The target was a bacterial DUF3037 domain-containing protein, possibly a single domain of it, with the sequence: MTQRAAASRSISYDFAVLRIVPHVYVGAFVPVGVIVHARTEEFIAMRAVEDAAALRERVSGIDHELLGRYLRACRAVAEGEPSAGPVALAPPSERFHWLTAPRSDVIQSSPIHAGLCDDPRKALDELYDRFVAIG

The starting binder was a nanobody (VHH) with the sequence: QVQLVESGGGLVQPGGSLRLSCAASGFTLSIYWMYWVRQAPGKGPEWLSHMEPRSGDTKYTDSVKGRFTISRDNAKNTLYLQMNSLKPDDTAVYYCVALNPPEPDLHYWGQGTQVTVSS

Predicted starting complex, target first:
Amino acid sequence: MTQRAAASRSISYDFAVLRIVPHVYVGAFVPVGVIVHARTEEFIAMRAVEDAAALRERVSGIDHELLGRYLRACRAVAEGEPSAGPVALAPPSERFHWLTAPRSDVIQSSPIHAGLCDDPRKALDELYDRFVAIG
Amino acid sequence: QVQLVESGGGLVQPGGSLRLSCAASGFTLSIYWMYWVRQAPGKGPEWLSHMEPRSGDTKYTDSVKGRFTISRDNAKNTLYLQMNSLKPDDTAVYYCVALNPPEPDLHYWGQGTQVTVSS
């Protein structure tokens, strides 16, 4: 690996927070994952709370086993696993678009935000710590 | 019982055209993400194109952009792939795939239709 860590290199990235919108809480969101996309690096990755027991500690009134399965499937799409279906076969930018597209279910994406980083993987971990792990 | 049935494949000479159809039943096609995927002999599956639900916005992989056109007829609940300027490299089994975002691990595949481009 020869990836530069020099301060002069800035990689533009987009990110979104995956969050649960419980039926009983209008405007209340429970963050459960982060997706990062860096187009110039053909980079996409996702981190999420996928374990049902861990999800149970964060949100009530929902099927935690189903939620965990959903999040694992999303990560498989993000990682491009061929068995995860047709979206996983698409380029990283299309996988990110699909994962962050507006939807009307319990799990929704935040708006897409932009940033600059030296390393998109490191940016993902920092965003996860900030938005998901402290929850 | 969700079903996708592809048709319109066949043997065609290089430079020729074919129009593939994908008839959907058991669900409303326009509210799903619809895909065309192909698999050439000895290769893994390749994403070609998709159409977004409702808006109908389309995207294409670079190797088919400008030559292939995805479209749908909501009244017939049918997806199409118009393939022009066909090349031997386009020889593959072509699949129609439907995906509903709330269930990302639940995707429906047709049986596929063979396209062979040979002189």
């Amino acid at each position: 690996m020869t990836q530069r860590a020099a301060a002069s290199r800035s990689i533009s990235y987009d990110f979104a927070v995956l969050r649960i919108v419980p039926h009983v809480y209008v405007g209340a969101f429970v963050p459960v994952g982060v997706i990062v996309h860096a187009r110039t690096e053909e980079f996409i990755a996702m981190r999420a709370v996928e374990d049902a027991a861990a999800l149970r500690e964060r949100v009530s009134g929902i099927d935690h086993e189903l939620l965990g399965r959903y999040l694992r499937a999303c990560r498989a799409v993000a990682e491009g696993e061929p068995s995860a279906g047709p979206v996983a076969l698409a380029p990283p930018s299309e996988r990110f678009h699909w994962l962050t597209a507006p939807r009307s279910d319990v799990i929704q994406s935040s708006p897409i935000h932009a940033g600059l980083c030296d390393d998109p993987r490191k940016a993902l971990d920092e965003l996860y710590d900030r938005f998901v792990a402290i929850g | 019982q969700v079903q996708l049935v592809e048709s319109g494949g066949g043997l065609v000479q290089p430079g020729g055209s074919l129009r593939l159809s994908c008839a959907a039943s058991g669900f409303t096609l326009s509210i799903y993400w619809m895909y065309w995927v192909r698999q050439a002999p000895g290769k893994g599956p390749e994403w070609l194109s998709h159409m977004e639900p409702r808006s109908g916005d389309t995207k294409y992989t670079d190797s088919v952009k400008g030559r292939f056109t995805i479209s749908r007829d909501n009244a017939k609940n049918t997806l199409y792939l118009q393939m022009n300027s066909l090349k031997p490299d386009d020889t593959a089994v072509y699949y129609c795939v439907a995906l509903n975002p709330p269930e990302p691990d639940l995707h429906y595949w047709g049986q596929g239709t063979q396209v062979t481009v040979s002189s």

Residues are numbered sequentially along each chain, not by an antibody scheme. The site comprised helical target residues, including Arg69, Tyr70, Ala73, Pro86, Val87, Leu89, Glu94, His97 and Trp98, and loop residues, notably Ala101 through Asp105. At the start, the binder's framework covered target Leu89, CDR1 lay against Pro86, Val87, His97 and Trp98, and CDR2 made polar contacts with Glu94 and His97. CDR3 reached target residues including Arg69, Tyr70, Pro86 and Trp98.

All structures and effects on binding described here were computed, not measured. A script chose the mutations and applied them to the working design, the best-scoring sequence at that point.

## Design 1: P104Y

Binder Pro104, in CDR3, rested against target Tyr70, Ala73 and Trp98. When it became tyrosine, predicted affinity fell, and the starting sequence was retained. The variant could not be placed reliably on the target, so its contacts were unknown. A large aromatic ring may not fit the space occupied by proline, which may also have stiffened the loop.

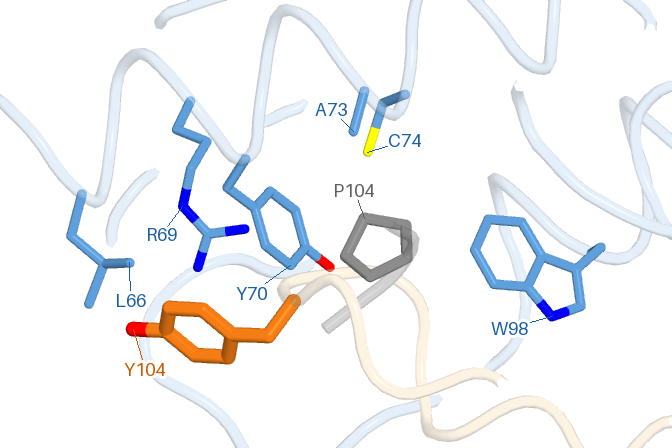
P104Y is overlaid on the earlier pose near target Tyr70, Ala73 and Trp98, with the old side chain gray, the new one orange and target residues blue. Dashes in these pictures mark polar contacts in a single prediction; the description keeps to bonds found in a majority of the models.

## Design 2: P101N

Another CDR3 proline, Pro101, only grazed target Tyr70, Trp98, Arg103 and Asp105. The asparagine variant scored above the working design and replaced it. Asn101 made similarly faint contacts, with target Trp98, Pro102 and Arg103, so the contacts did not explain the gain. A more flexible, polar residue may have suited the neighboring target loop.

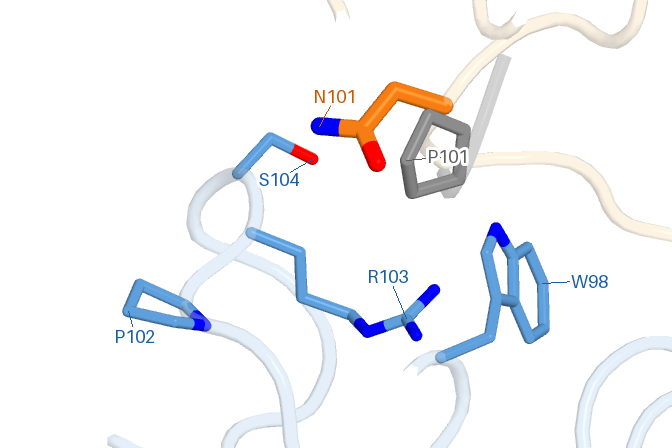
P101N is shown with target Trp98, Pro102, Arg103 and Ser104.

## Design 3: W33H+E52D+L99G

Binder Trp33 (CDR1) contacted target Trp98, Glu52 (CDR2) hydrogen-bonded to target His97, and Leu99 (CDR3) lay against target Val87 and Trp98. Shrinking all three was computed to be highly unfavorable, and the mutations were discarded. No dependable binding geometry emerged. Loss of nonpolar surface around target Trp98 and a shorter reach toward His97 were plausible causes, but their effects could not be separated.

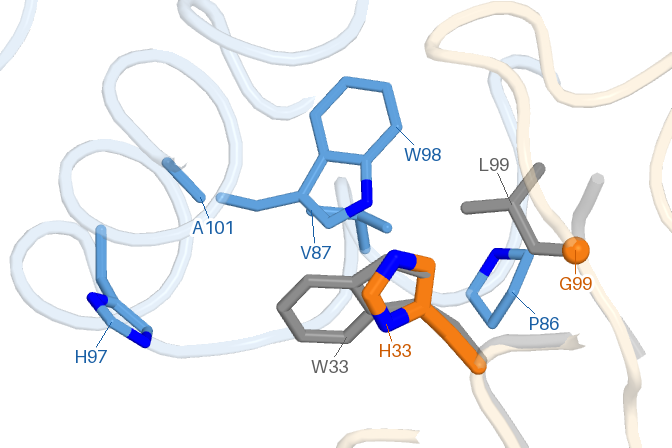
W33H and L99G are overlaid on the earlier pose beside target Val87, His97 and Trp98.

## Design 4: P102Y

Binder Pro102, in CDR3, had only light contact with target Tyr70 and Ser104. Predicted affinity rose with tyrosine, which was carried forward. Tyr102 lay against target Asp105, while binder Asn101 gained a backbone hydrogen bond to target Tyr70 and closer contact with Trp98. Removing the proline may have helped the adjoining residue settle onto the target.

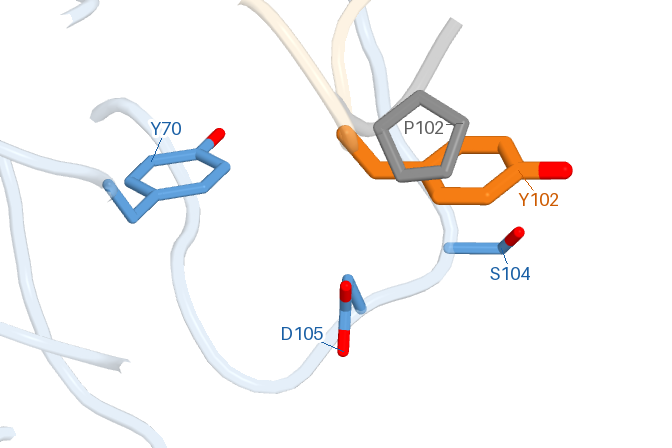
P102Y is shown with target Tyr70, Ser104 and Asp105.

## Design 5: E103I

Binder Glu103 sat at the edge of the CDR3 interface, just brushing target Tyr70. The isoleucine variant was inferior by the score and was dropped. Ile103 found no consistent partner; elsewhere, binder Asp105 gained contact with target Ala73, and binder Trp33 lost contact with target Ala101. Position 103 probably faced solvent, where a carboxylate is better accommodated than a hydrocarbon.

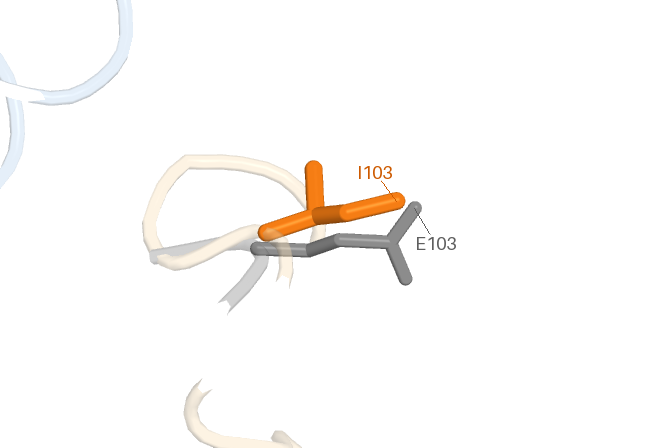
E103I is shown with no target residue near enough to draw.

## Design 6: L99I

Binder Leu99, which touched target Val87 and Trp98, was exchanged for its isomer. The mutation was computed to be favorable and entered the working design. Ile99 kept both partners and also reached target Pro86. Target Tyr70 gained contact with binder Asp105 but lost its hydrogen bond to the binder Asn101 backbone. Branching closer to the backbone may have fitted this nonpolar patch better.

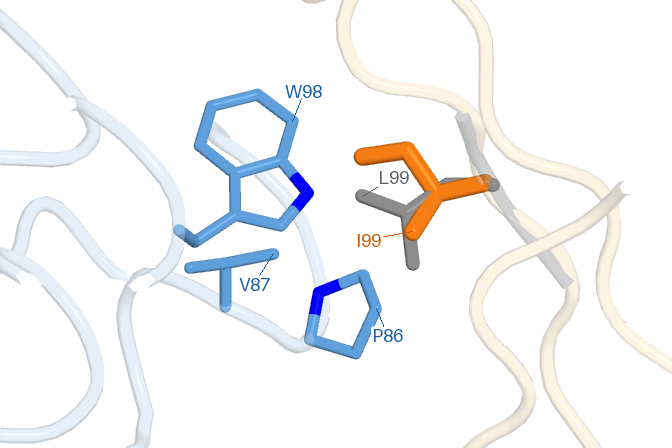
L99I is shown against target Pro86, Val87 and Trp98.

## Design 7: N100S+E103I

In CDR3, Asn100 and Glu103 made only marginal contact with target Trp98 and Tyr70, respectively. The double mutant scored far below the working design and was not kept. Neither new side chain engaged the target steadily, and binder Asn101 lost its packing against target Trp98 and Arg103. This suggested a disturbed loop, although the design alone could not show which mutation was responsible.

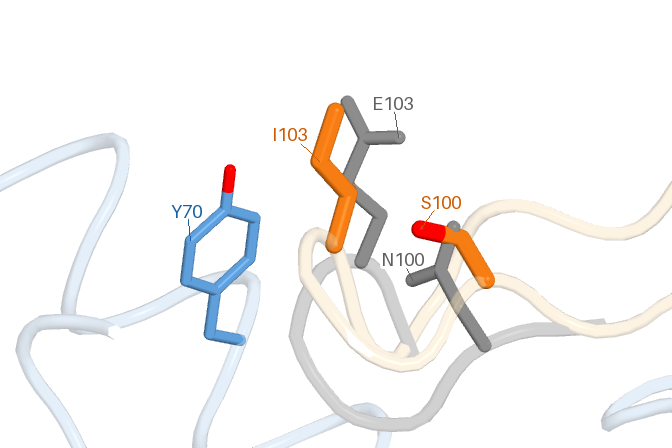
N100S+E103I is shown with target Tyr70.

## Design 8: I99Q+E103I

Binder Ile99 covered target Pro86, Val87 and Trp98, whereas Glu103 skimmed target Tyr70. With both replaced, predicted affinity fell, leaving the working design unchanged. Gln99 retained the same partners, and Ile103 had no stable one. Binder Asn101 lost packing with target Trp98 and Arg103, along with a hydrogen bond to the target Pro102 backbone. The cost may therefore have arisen indirectly, through loop shape.

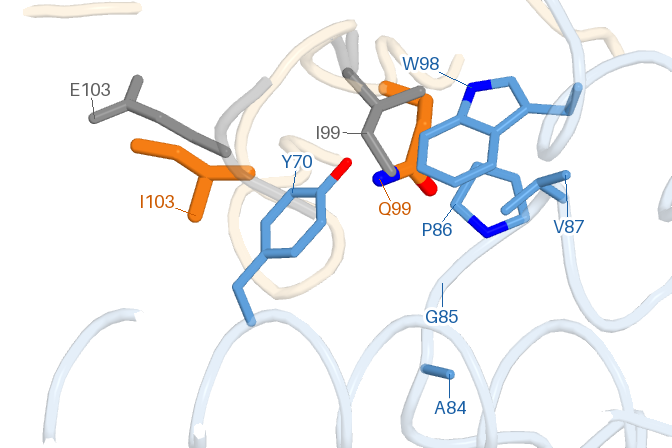
I99Q+E103I is shown with target Tyr70, Pro86, Val87 and Trp98.

## Design 9: E103I

Binder Glu103, still in slight contact with target Tyr70, was mutated alone, now with Ile99 present. The result was far inferior by the score, and glutamate stayed. Ile103 also only grazed Tyr70. Binder Asp105 gained target Ala73, but binder Trp33 lost target Ala101, and binder Asn101 lost packing with target Trp98 and Arg103. Glutamate probably supported the loop's bound shape. Because E103I was so costly alone, the preceding loss could not be blamed on Gln99.

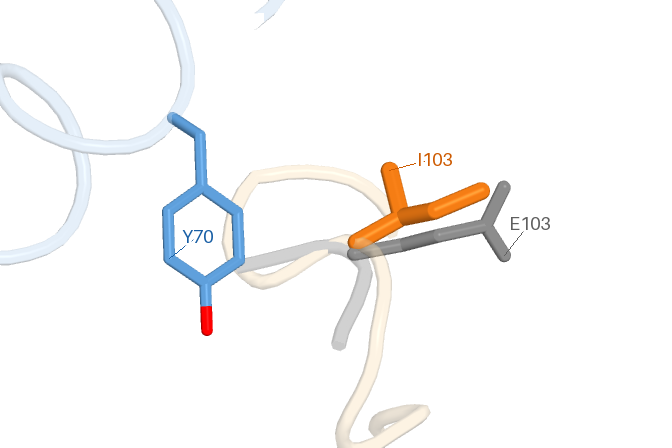
E103I is shown beside target Tyr70.

## Design 10: N100S

Binder Asn100, which scarcely reached target Trp98, was changed to serine on its own. Predicted affinity fell sharply, and the mutation was rejected. Ser100 had no persistent target contact, and neighboring Asn101 lost both its packing with target Trp98 and its hydrogen bond to the target Pro102 backbone. Asn100 thus appeared to matter by positioning its neighbor.

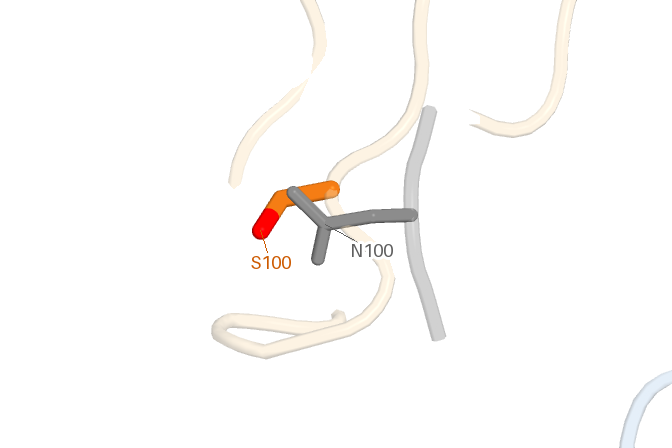
N100S is shown without target residues, none being close enough to draw.

## Design 11: D105L+H107Q

In CDR3, Asp105 formed a salt bridge with target Arg69 and touched Tyr70, while His107 lay over target Gly85 and Pro86. The variant scored far below the working design and was set aside. Leu105 contacted target Ala73 instead, and Gln107 hydrogen-bonded to the target Ala84 backbone. Binder Pro104 lost target Ala73 and Cys74, and binder Asn101 lost target Trp98. The new contacts probably could not offset the missing charge pair and packing, though neither mutation was isolated.

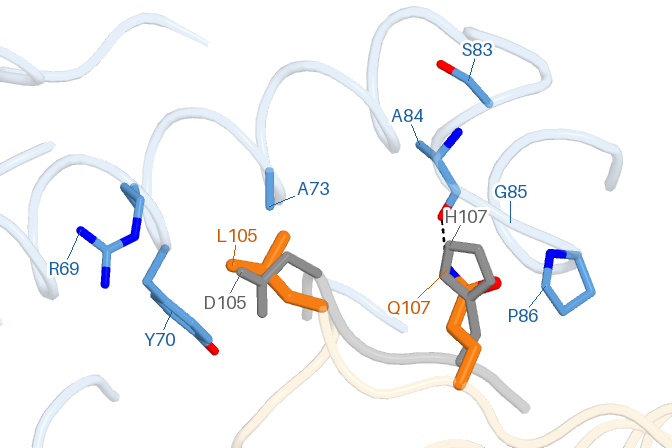
D105L+H107Q is shown with target Arg69, Ala73, Ala84 and Pro86.

## Design 12: Y102M+E103I

In the working design at this stage, binder Tyr102 and Glu103 each touched target Tyr70 only lightly. Replacing both was computed to be strongly unfavorable, and neither mutation was kept. Met102 contacted target Asp105, and its backbone hydrogen-bonded to target Tyr70. Binder Asn101 lost its bond to the target Pro102 backbone, and binder Asp105 traded target Tyr70 for Ala73. E103I alone could have accounted for the loss, leaving methionine's effect unresolved.

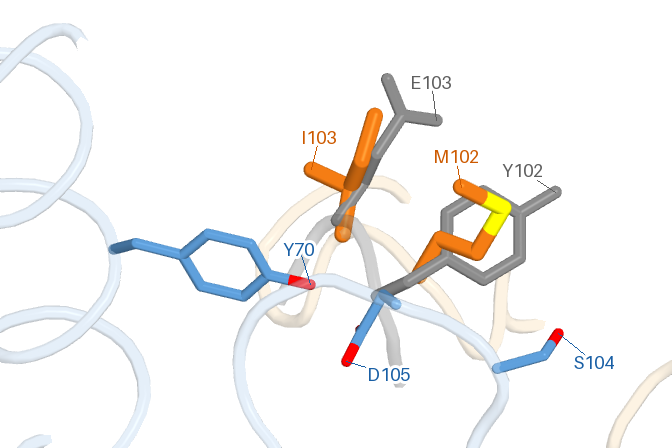
Y102M+E103I is shown with target Tyr70, Ser104 and Asp105.

## Design 13: Y35F+V97G+N101S

Binder Tyr35 (CDR1) lay against target Pro86 and Val87, and binder Val97 (CDR3) also met Pro86. Binder Asn101 contacted target Trp98 and Arg103 and hydrogen-bonded to target Pro102 and Arg103. The triple mutant was superior by the score and became the working design.

Phe35 kept the tyrosine's partners, while Gly97 hardly reached Pro86. Ser101 preserved the packing and the backbone bond to target Arg103, but not the bond to Pro102. Framework Trp109 newly contacted target Pro86 and Leu89, binder Tyr102 gained target Arg103, and binder Pro104 lost target Ala73. Removing the valine side chain may have let Trp109 approach the nonpolar patch, but no single mutation could be credited.

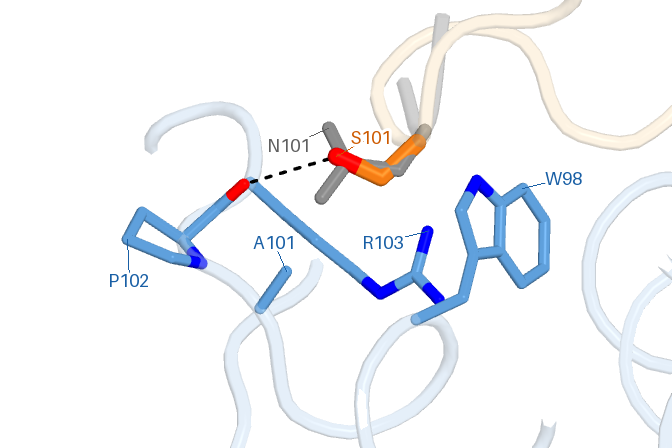
N101S is shown with target Trp98, Ala101, Pro102 and Arg103.

## Design 14: W33F+Y102I

Binder Trp33 spanned target His97 and Trp98, and Tyr102 rested on target Arg103 and Ser104. Predicted affinity fell steeply with this pair, so both residues were retained. Phe33 held only Trp98, Ile102 made weak contacts with target Tyr70, Arg103 and Asp105, and binder Asp105 lost packing with target Arg69. Reduced coverage by either smaller side chain could have contributed.

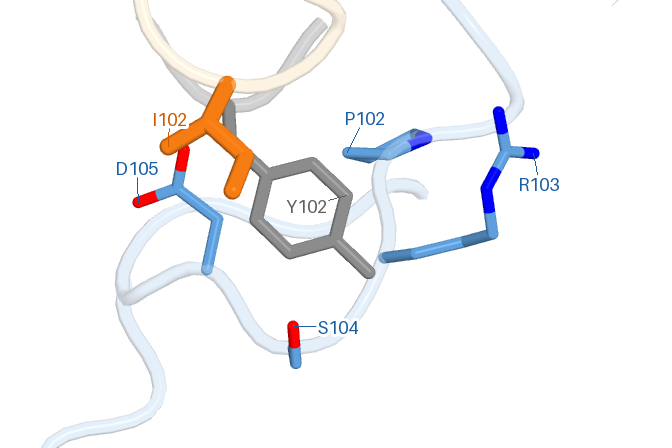
Y102I is shown beside target Pro102, Arg103, Ser104 and Asp105.

## Design 15: D105I

Binder Asp105 lay against target Arg69 and Tyr70 and formed a salt bridge with the arginine. The isoleucine variant scored below the working design and was discarded. Ile105 still touched both residues but could not pair with the charge, and binder Glu52 lost packing with target His97. Nonpolar contact apparently did not substitute for the salt bridge.

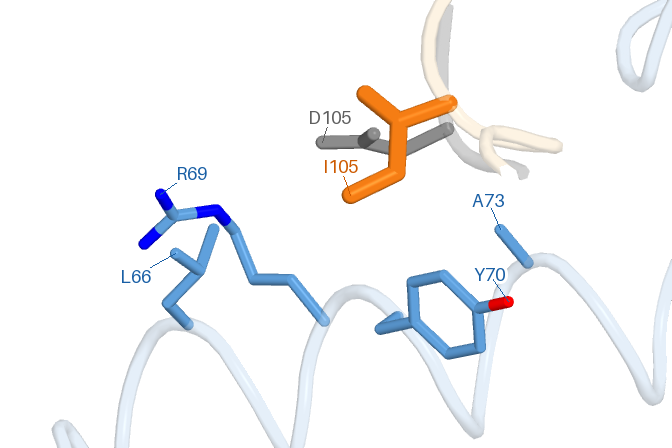
D105I is shown with target Leu66, Arg69, Tyr70 and Ala73.

## Design 16: D105S

The same binder aspartate, partner to target Arg69 and Tyr70, was changed to a small polar residue. This was computed to be unfavorable, and Asp105 remained. Ser105 merely brushed target Ala73, which binder Pro104 regained. Together with the isoleucine result, this suggested that the negative charge mattered beyond bulk or polarity alone.

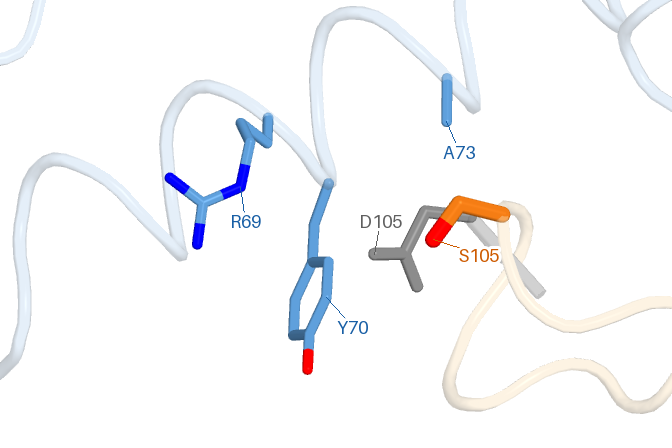
D105S is shown with target Arg69, Tyr70 and Ala73.

## Design 17: F35M

Binder Phe35 presented its ring to target Pro86 and Val87. With methionine there, the design was far inferior by the score and was not adopted. Met35 touched the same residues, and binder Asp105 lost packing with target Arg69, which hardly explained so large an effect. A flat, rigid ring may complement the proline better than a flexible chain does.

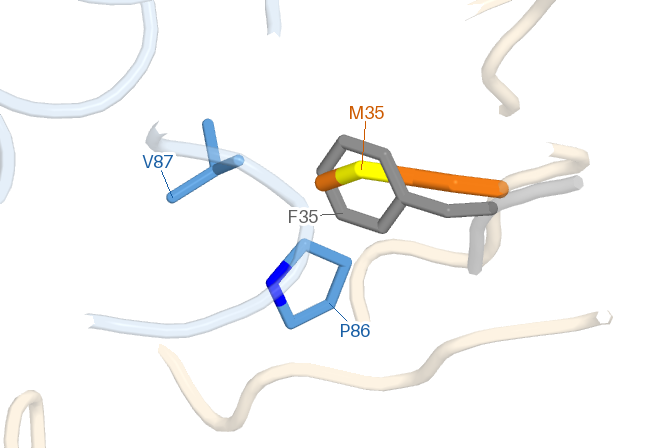
F35M is shown against target Pro86 and Val87.

## Design 18: S101N+Y102S

Binder Ser101 contacted target Trp98 and Arg103, with a backbone hydrogen bond to the latter, and Tyr102 lay on target Arg103 and Ser104. Predicted affinity rose, and both mutations were kept. Asn101 preserved the serine's contacts and added hydrogen bonds to the backbone of target Trp98, Ala101 and Pro102. Ser102 bonded to both the backbone and side chain of target Ser104. This polar network probably suited the target loop's accessible backbone, although each mutation's share was unknown.

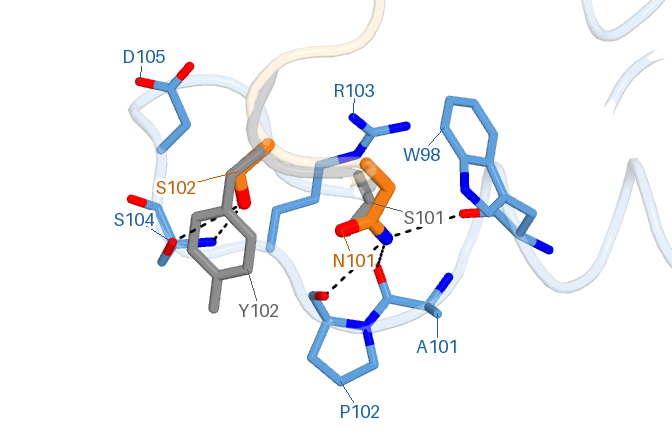
S101N+Y102S is shown with target Trp98 and Ala101 through Asp105.

## The final design and what the target favors

Design 18 was the best overall and scored far above the start, with a confidently predicted interface. It carried Y35F+V97G+L99I+P101N+P102S and had the sequence: QVQLVESGGGLVQPGGSLRLSCAASGFTLSIYWMFWVRQAPGKGPEWLSHMEPRSGDTKYTDSVKGRFTISRDNAKNTLYLQMNSLKPDDTAVYYCGAINNSEPDLHYWGQGTQVTVSS

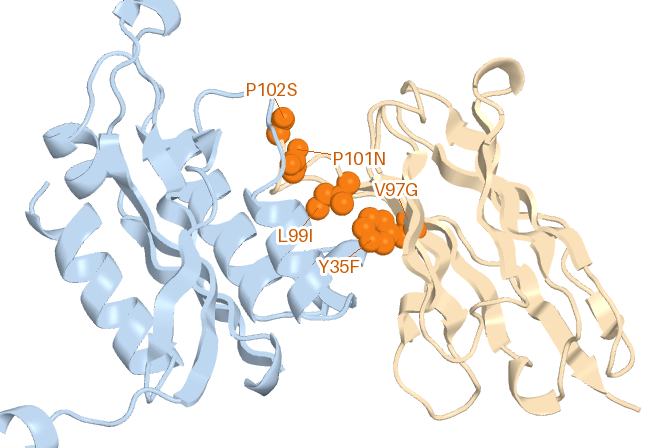
The final complex is shown with the target pale blue, the binder pale orange and side chains differing from the start as orange spheres.

The predictions favored nonpolar coverage of target Pro86, Val87, Leu89 and Trp98. In the binder, phenylalanine was preferred to methionine at position 35, and isoleucine to leucine at 99. Trp33 spanned target His97 and Trp98, and compact Pro104 fitted among target Tyr70, Ala73, Cys74 and Trp98. Framework Val37, Pro45, Trp47 and Trp109 surrounded target Leu89, with Trp109 joining in the combination that introduced Gly97. Binder His107 covered target Ala84 through Pro86.

Around this core, the predictions favored matched polar groups: binder Asp105 opposite target Arg69, and Asn101 with Ser102 as hydrogen-bonding partners for the target loop. Binder Glu52 and Lys59 remained paired with target His97 and Glu94, although neither was tested alone.

By the score, the binder mutations to avoid were tyrosine at 104, methionine at 35, uncharged residues at 105, and the combinations that shrank Trp33. N100S and E103I were also disfavored despite little direct contact, so the target appeared to reward preserving the residues that shape CDR3 as well as those that touch it.